# Fitting a helical minibinder to a DUF3019 protein

A valine on one of the target's loops lies where the second and third helices of the starting binder come together. Beside it are a histidine and, on a nearby strand, a threonine. The target is a DUF3019 domain-containing protein from Pseudoalteromonas xiamenensis, possibly a single domain of it, and the binder is a 92-residue helical minibinder.

Target sequence: MKNILQLLLLTYAAILTNPSLAETTEHTVNLVVSPKQCTALKQGDTCYLDLDVVWNMPSTSDYCLYADQQKLKCWHNVDQGTWQQALTITDNMEIRLTSLHQQTLHTHTIRYAWVHKKNNSKAMRWRMF

Starting binder sequence: SREFRRMGRRLIRREDRYSREERRLLQEMMEMYELKEEVEREMRREGRRQRRENRRKMRLIREAKEQVRRRLRRLRRRGGSEELMELFRLLQ

Backbone model:
Amino acid sequence: MKNILQLLLLTYAAILTNPSLAETTEHTVNLVVSPKQCTALKQGDTCYLDLDVVWNMPSTSDYCLYADQQKLKCWHNVDQGTWQQALTITDNMEIRLTSLHQQTLHTHTIRYAWVHKKNNSKAMRWRMF
Amino acid sequence: SREFRRMGRRLIRREDRYSREERRLLQEMMEMYELKEEVEREMRREGRRQRRENRRKMRLIREAKEQVRRRLRRLRRRGGSEELMELFRLLQ
């Protein structure tokens, strides 16, 4: 029992010091998008956001950034980039980092949220009562 | 507060002095204030189910308020009106 426990602890420590395994297991964030959500006061209202994107990739190549089907920016021969752009949405919007040929590499969806459902007349007509 | 409404009405009377984006922010702040007041009134009168919905609305209003703060800061760096930022500070 005691010898087996000591052996297991030694082998576990050796596994933890294996640099190839440790390097592949932690938080890799390749696409960071802000804001995570755009909130409108009423459902269907245009929501204005200031898109802020930071991305990185392990390989130097050509990359493009899309909002849904709209190309925002392409980079040539880089492994990281940033982008800022004022956008408007009325529904969820997918931000994609792609290869030059539009193969999606990473994605993030900006949520469209609202305080009131469409046609909430109580909030819009309070002065009439 | 009463101070918010007074200042908001004053700025609306002068809205011809603002850019299109500034007018939108002013309008949004006025709407947000009225919505917040309505939700707070509902919270004082609600049962348990309505309470959960009102908390969700207040959370979303706070998020919308932060969006306005960011837009106002960007405009201020470009010489935007300090009056709109003052109105925002009253939107507490």

All structures and binding outcomes here are predictions, with no measured affinity behind them. Each candidate carries one or more mutations and is compared with the parent, meaning the best design up to that point. Mutations always refer to binder residues.

## The strand around target T39

The first candidate is Q67M, and its computed binding goes down. In the parent, Q67 on helix 3 rests against target C38 and T39 and forms a hydrogen bond to the T39 backbone. Methionine has a similar reach but lacks the amide, and the candidate cannot be placed on the target with confidence. The likely lesson is that an exposed strand backbone needs a polar partner as well as a surface to lie against.

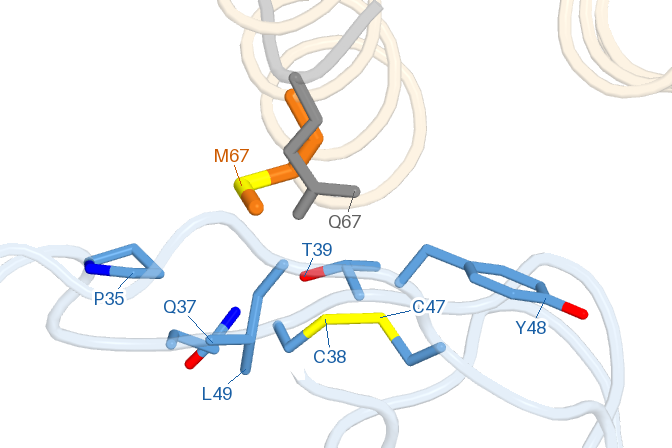
Q67M beside target C38, T39 and Y48, with the old side chain in gray, the new one in orange and target residues in blue. Only one of the repeated predictions is pictured each time, with dashes for its possible hydrogen bonds; some don't hold up in repeat predictions, and the text doesn't count them.

With E63Q/E66R, predicted binding is essentially unchanged. Binder E63 hydrogen-bonds to target Q37 and T39, whereas Q63 keeps only the bond to Q37. Position 66, also on helix 3, has no lasting contact as either residue, and binder R56 loses its bond to the backbone of target V115. A negative charge at 63 therefore seems dispensable, although the two mutations could offset each other. The parent is retained.

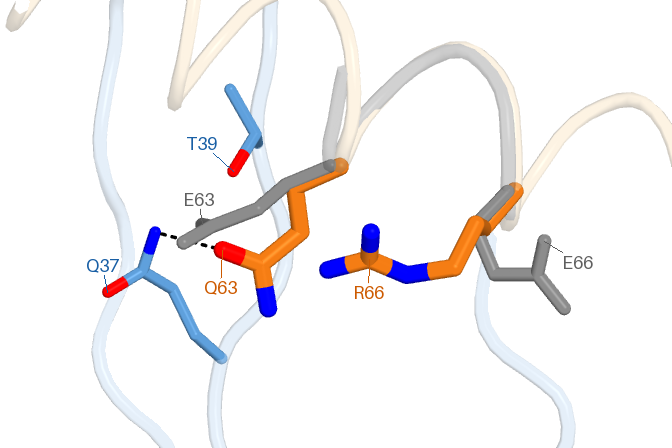
E63Q/E66R, shown with target Q37 and T39.

## Side chains facing target V115, L41 and D50

I61R/R74N is inferior by the score. Both positions lie on helix 3, where the parent's I61 packs against target V115 and its R74 forms a salt bridge with target D50. The candidate puts a long, charged side chain at a nonpolar contact and also removes an ion pair. No reliable binding geometry emerges, and this comparison cannot apportion the loss between the two changes.

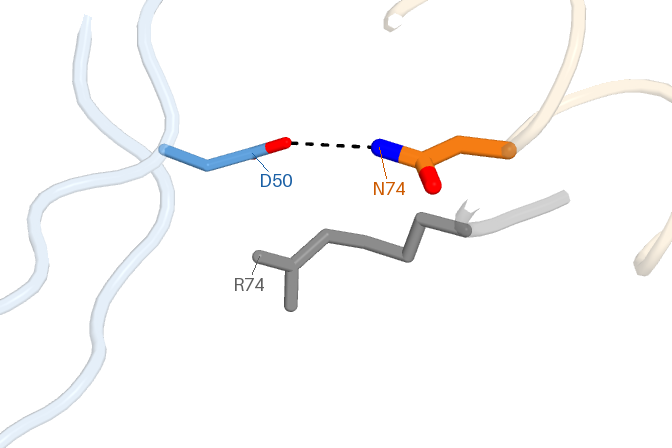
The R74N mutation near target D50.

Predicted binding is weaker for L35F/E63I. Binder L35, on helix 2, nestles among target L41, V115 and H116, while E63 supplies hydrogen bonds to target Q37 and T39. A rigid phenyl ring may fit poorly in the space that leucine occupies, and isoleucine cannot make those bonds. Either could explain why the model no longer settles on a convincing complex.

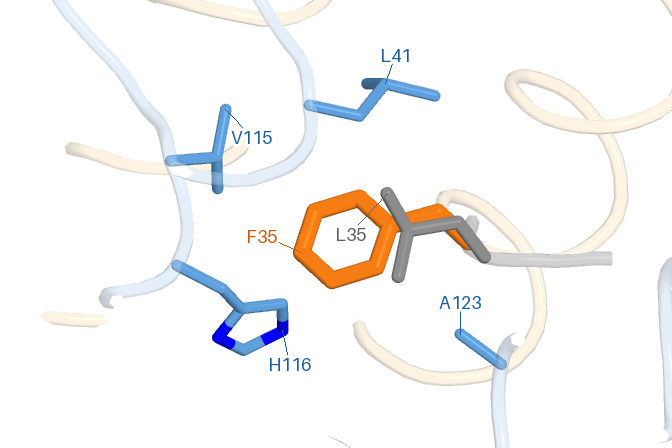
L35F among target L41, V115, H116 and A123.

For M32R/E38A, computed binding falls. Binder M32 on helix 2 lies against target L41, and binder E38, further along that helix, has no persistent partner. The candidate's position on the target is uncertain. Bringing a charged group up to a leucine is the more obvious suspect, but neither mutation is tested separately.

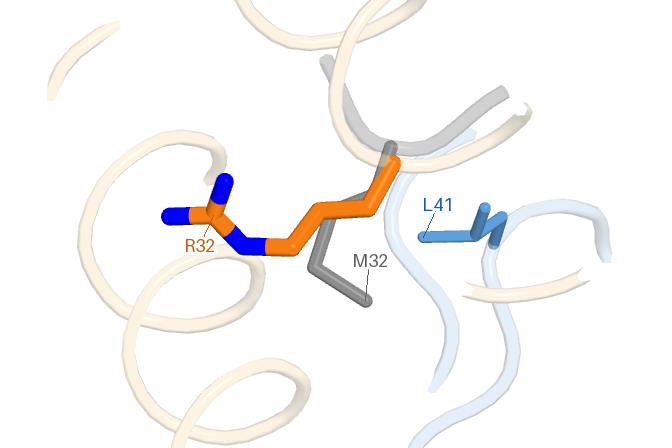
M32R next to target L41.

R74T scores about level with the parent, which stays in place. The short threonine makes no regular contact with the target, so both the packing and the salt bridge with target D50 disappear at little apparent cost. Exposed ion pairs often contribute little, because water already solvates both charges well. This result points toward I61R as the cause of the earlier loss with I61R/R74N, though asparagine and threonine need not behave alike.

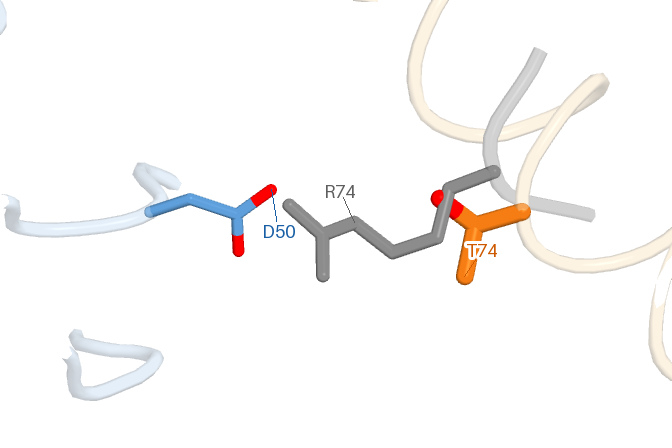
R74T opposite target D50.

## Helix 3 along target T39 and V115

Q67A lowers computed binding. Alanine gives up both the glutamine's reach toward target C38 and T39 and its hydrogen bond to the T39 backbone, leaving no dependable model of the complex. A long nonpolar replacement and a short one have now both fallen below the parent. What they share is the missing amide, which strengthens the inference that the backbone bond matters.

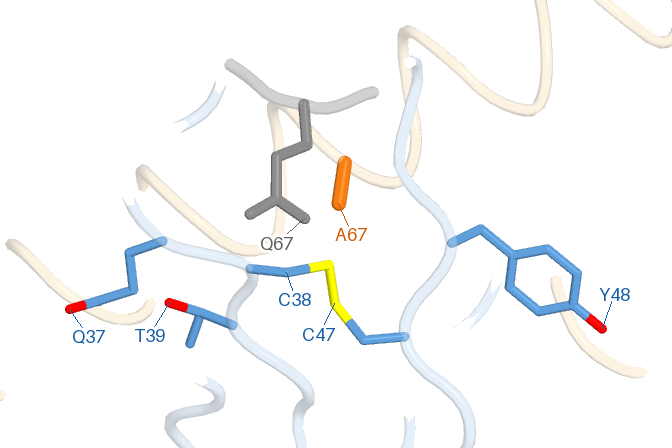
Q67A with target Q37, C38, T39, C47 and Y48.

The candidate L60V is inferior to the parent by the score. Binder L60 spans target T39 and V115, linking the strand and loop portions of the site. Valine is still hydrophobic, yet the prediction loses confidence in how the binder sits. Being shorter, it probably cannot reach both partners, and its branching close to the backbone also suits a helix less well.

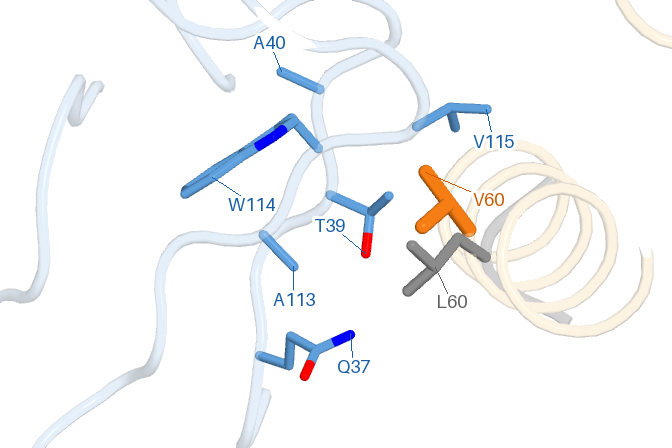
L60V laid onto the parent's pose, near target T39, A113, W114 and V115.

## Target Q37 and the loop carrying F129

Computed binding goes up with M30V/E63D. On helix 2, M30 has no stable target contact, but V30 packs against target F129, and binder R9 and E34 also come to touch that ring. On helix 3, D63 packs against target T39 and hydrogen-bonds to it, without the bond that E63 makes to target Q37. Binder R56 loses its bond to the V115 backbone, and Q67 its packing on T39.

Covering an exposed aromatic ring is a plausible source of the gain, although the shorter acid may contribute too. Both mutations are carried forward in the new parent.

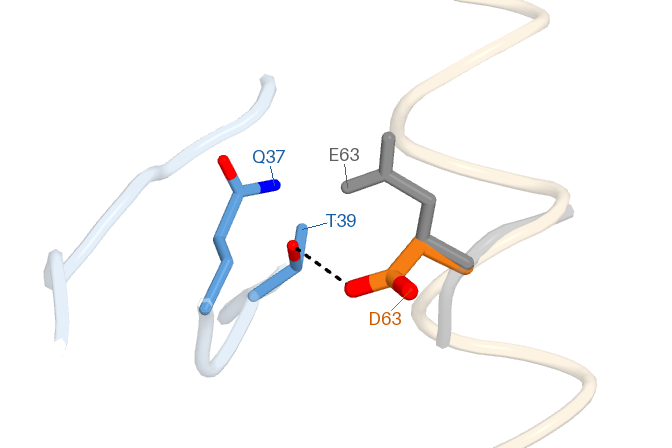
E63D beside target Q37 and T39.

Predicted binding is far weaker for F4W/L60A. In the parent, F4 on helix 1 touches target F129, and L60 bridges target T39 and V115. The candidate enlarges the first side chain, cuts the second back to a methyl group and yields no trustworthy pose. The loss agrees with the L60V result, but the bulkier tryptophan may share responsibility.

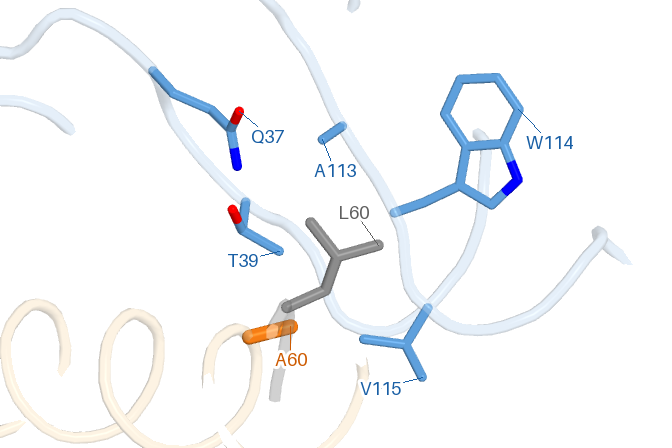
L60A facing target Q37, T39, A113, W114 and V115.

R24K/L26A, a pair on helix 2, sends computed binding down. Binder R24 only grazes target Y48, whereas K24 packs against it and forms a hydrogen bond. Position 26 stays clear of the target as leucine or alanine. However, the binder shifts, and its R9, V30 and E34 all lose touch with target F129. The new local bond apparently does not repay the loss of that packing, and which mutation causes the shift is unresolved.

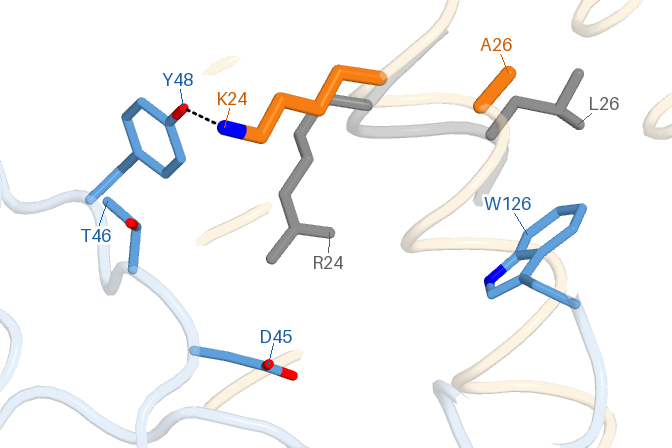
R24K/L26A with target D45, T46, Y48 and W126.

## Helices 1 and 2 and the target's loops

The R2E candidate is superior by the score and becomes the parent. Position 2, at the start of helix 1, has no sustained target contact before or after. Elsewhere, binder I12 and E15 now pack against target R127, with E15 forming a salt bridge, while binder A64 leaves target T39. The effect appears indirect. An acid near a helix's N-terminus complements the helix dipole, and here it also trims the positive charge of an arginine-rich binder facing a basic loop.

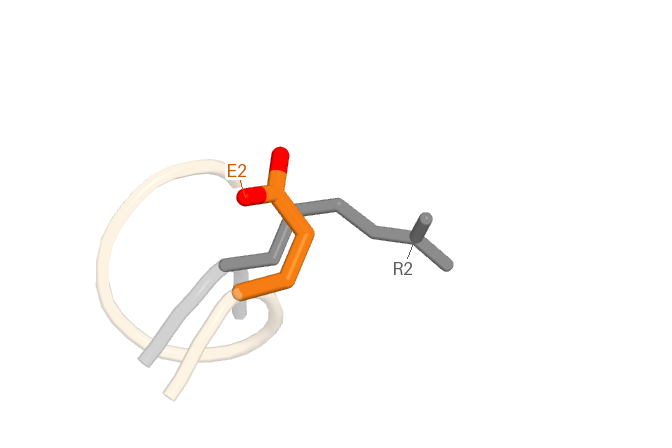
R2E on the binder, with no target residue near enough to be drawn.

With Q27H/L35F, computed binding drops sharply. In this parent, Q27 on helix 2 packs against target W126 and hydrogen-bonds to it, while L35 fills the space among target L41, V115 and H116. Both are exchanged for rigid rings, and no well-defined complex is predicted. The pairing leaves open how much each ring costs.

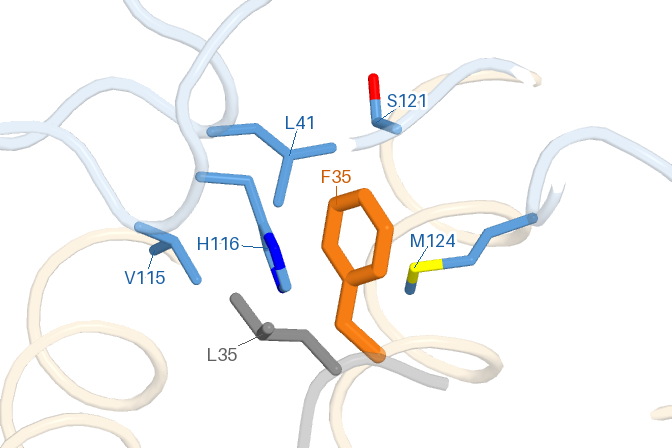
L35F surrounded by target L41, V115, H116, S121 and M124.

L35F on its own gives weaker predicted binding. The phenylalanine keeps contact with target V115 but loses L41 and H116. Binder K57 also comes off V115, and binder I12 and E15 lose their packing on target R127. New contacts, from binder D63 to target T39 and from Q67 to target Y48 and its backbone, do not make up the difference. The larger side chain touches less of the site, which suggests a recess shaped for leucine. That mismatch probably contributes to both earlier losses involving L35F.

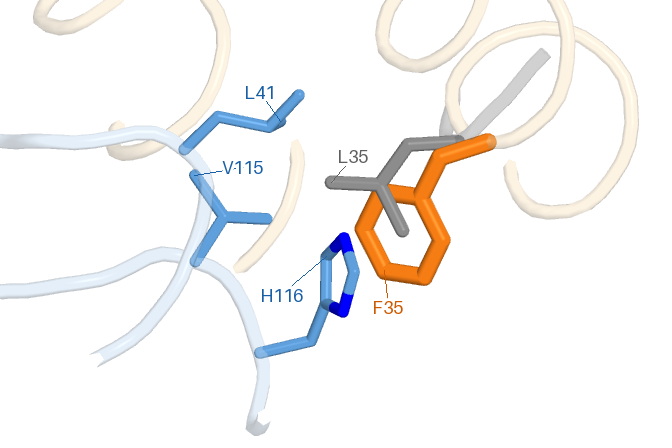
L35F against target L41, V115 and H116.

## The binder's loop, helix 3 and target Y48

Predicted binding is stronger with E46N, which joins the parent. Position 46 lies in the loop between helices 2 and 3, and neither residue engages the target consistently. The contacts do not explain the gain, though asparagine often suits the backbone angles of a turn. Binder I12 and E15 actually lose their contacts with target R127, salt bridge included, so these seem inessential.

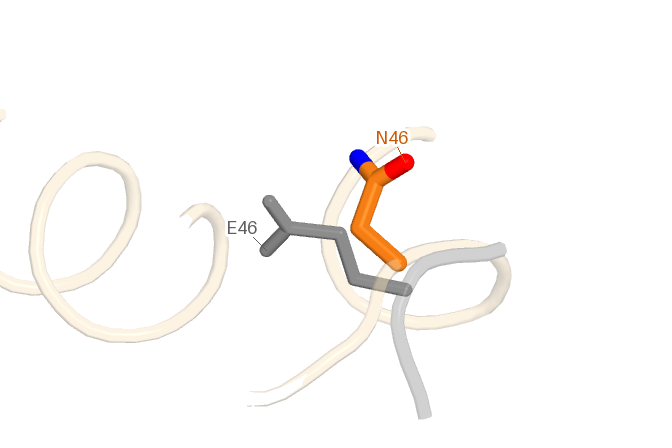
E46N in the binder's loop, too far from the target for any of its residues to appear.

K65M is far inferior by the score. Neither lysine nor methionine at this helix 3 position makes a lasting target contact, yet the binder moves. Binder E31 loses a salt bridge with target K42, along with an unfavorable approach to target D45, and D63 loses a hydrogen bond the parent makes to target Q37. A new salt bridge joins binder R71 to target D50. The cause of the movement is unclear, but the lysine may help hold the helices in register.

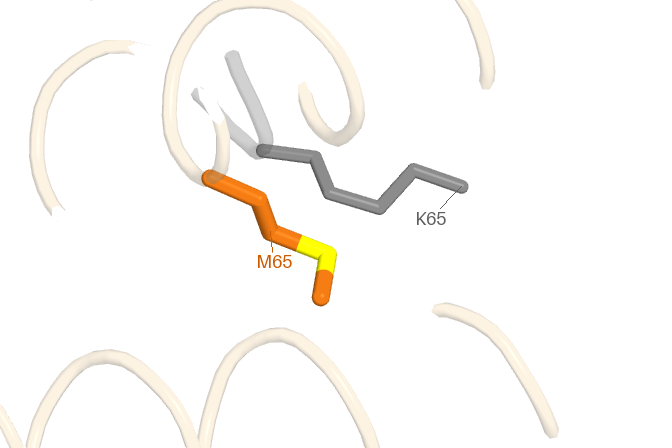
K65M on the binder, with no target residue within drawing range.

For Q27H/R71Q, computed binding rises, and both mutations are kept. By now Q27 has no regular target partner, and H27 only brushes target R125. On helix 3, R71 packs against target Y48, whereas Q71 hydrogen-bonds to that residue's backbone. A second amide engaging a strand backbone, as Q67 does, is an attractive explanation, but the mutations are not separated. Histidine at 27 is at least tolerated in this setting.

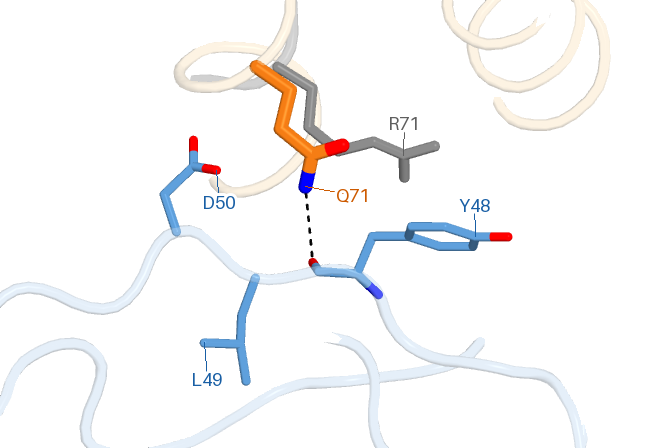
R71Q near target Y48, L49 and D50.

## The assembled interface

This last candidate, R2E/Q27H/M30V/E46N/E63D/R71Q relative to the starting binder, is the best overall. Its predicted binding is much stronger than at the start, and its interface is modelled with confidence.

Final binder sequence: SEEFRRMGRRLIRREDRYSREERRLLHEMVEMYELKEEVEREMRRNGRRQRRENRRKMRLIRDAKEQVRRQLRRLRRRGGSEELMELFRLLQ

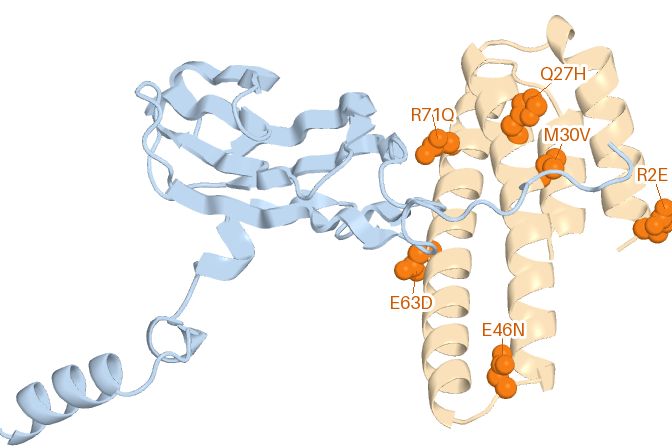
The whole final complex, with the target in pale blue, the binder in pale orange and side chains that differ from the start as orange spheres.

The predictions favor a closely fitted nonpolar center over target L41, V115 and T39. The clearest preferences are for leucine at binder positions 35 and 60, with less direct support for methionine at 32 and isoleucine at 61. Along the strands, they favor glutamine at 67 for the T39 backbone and a hydrogen-bonding residue at 63, where the final aspartate reaches target Q37. Glutamine at 71, bonded to the Y48 backbone, and valine at 30, against target F129, each belong to a beneficial pair. Away from the contacts, glutamate at 2, asparagine at 46 and lysine at 65 are preferred.

The changes to avoid, on these predictions, are phenylalanine at 35, a shorter side chain at 60, loss of the amide at 67, methionine at 65 and probably arginine at 32 or 61. Salt bridges to target D50 and R127 appear optional, and a new contact at the rim seems a poor trade if it draws the binder away from F129.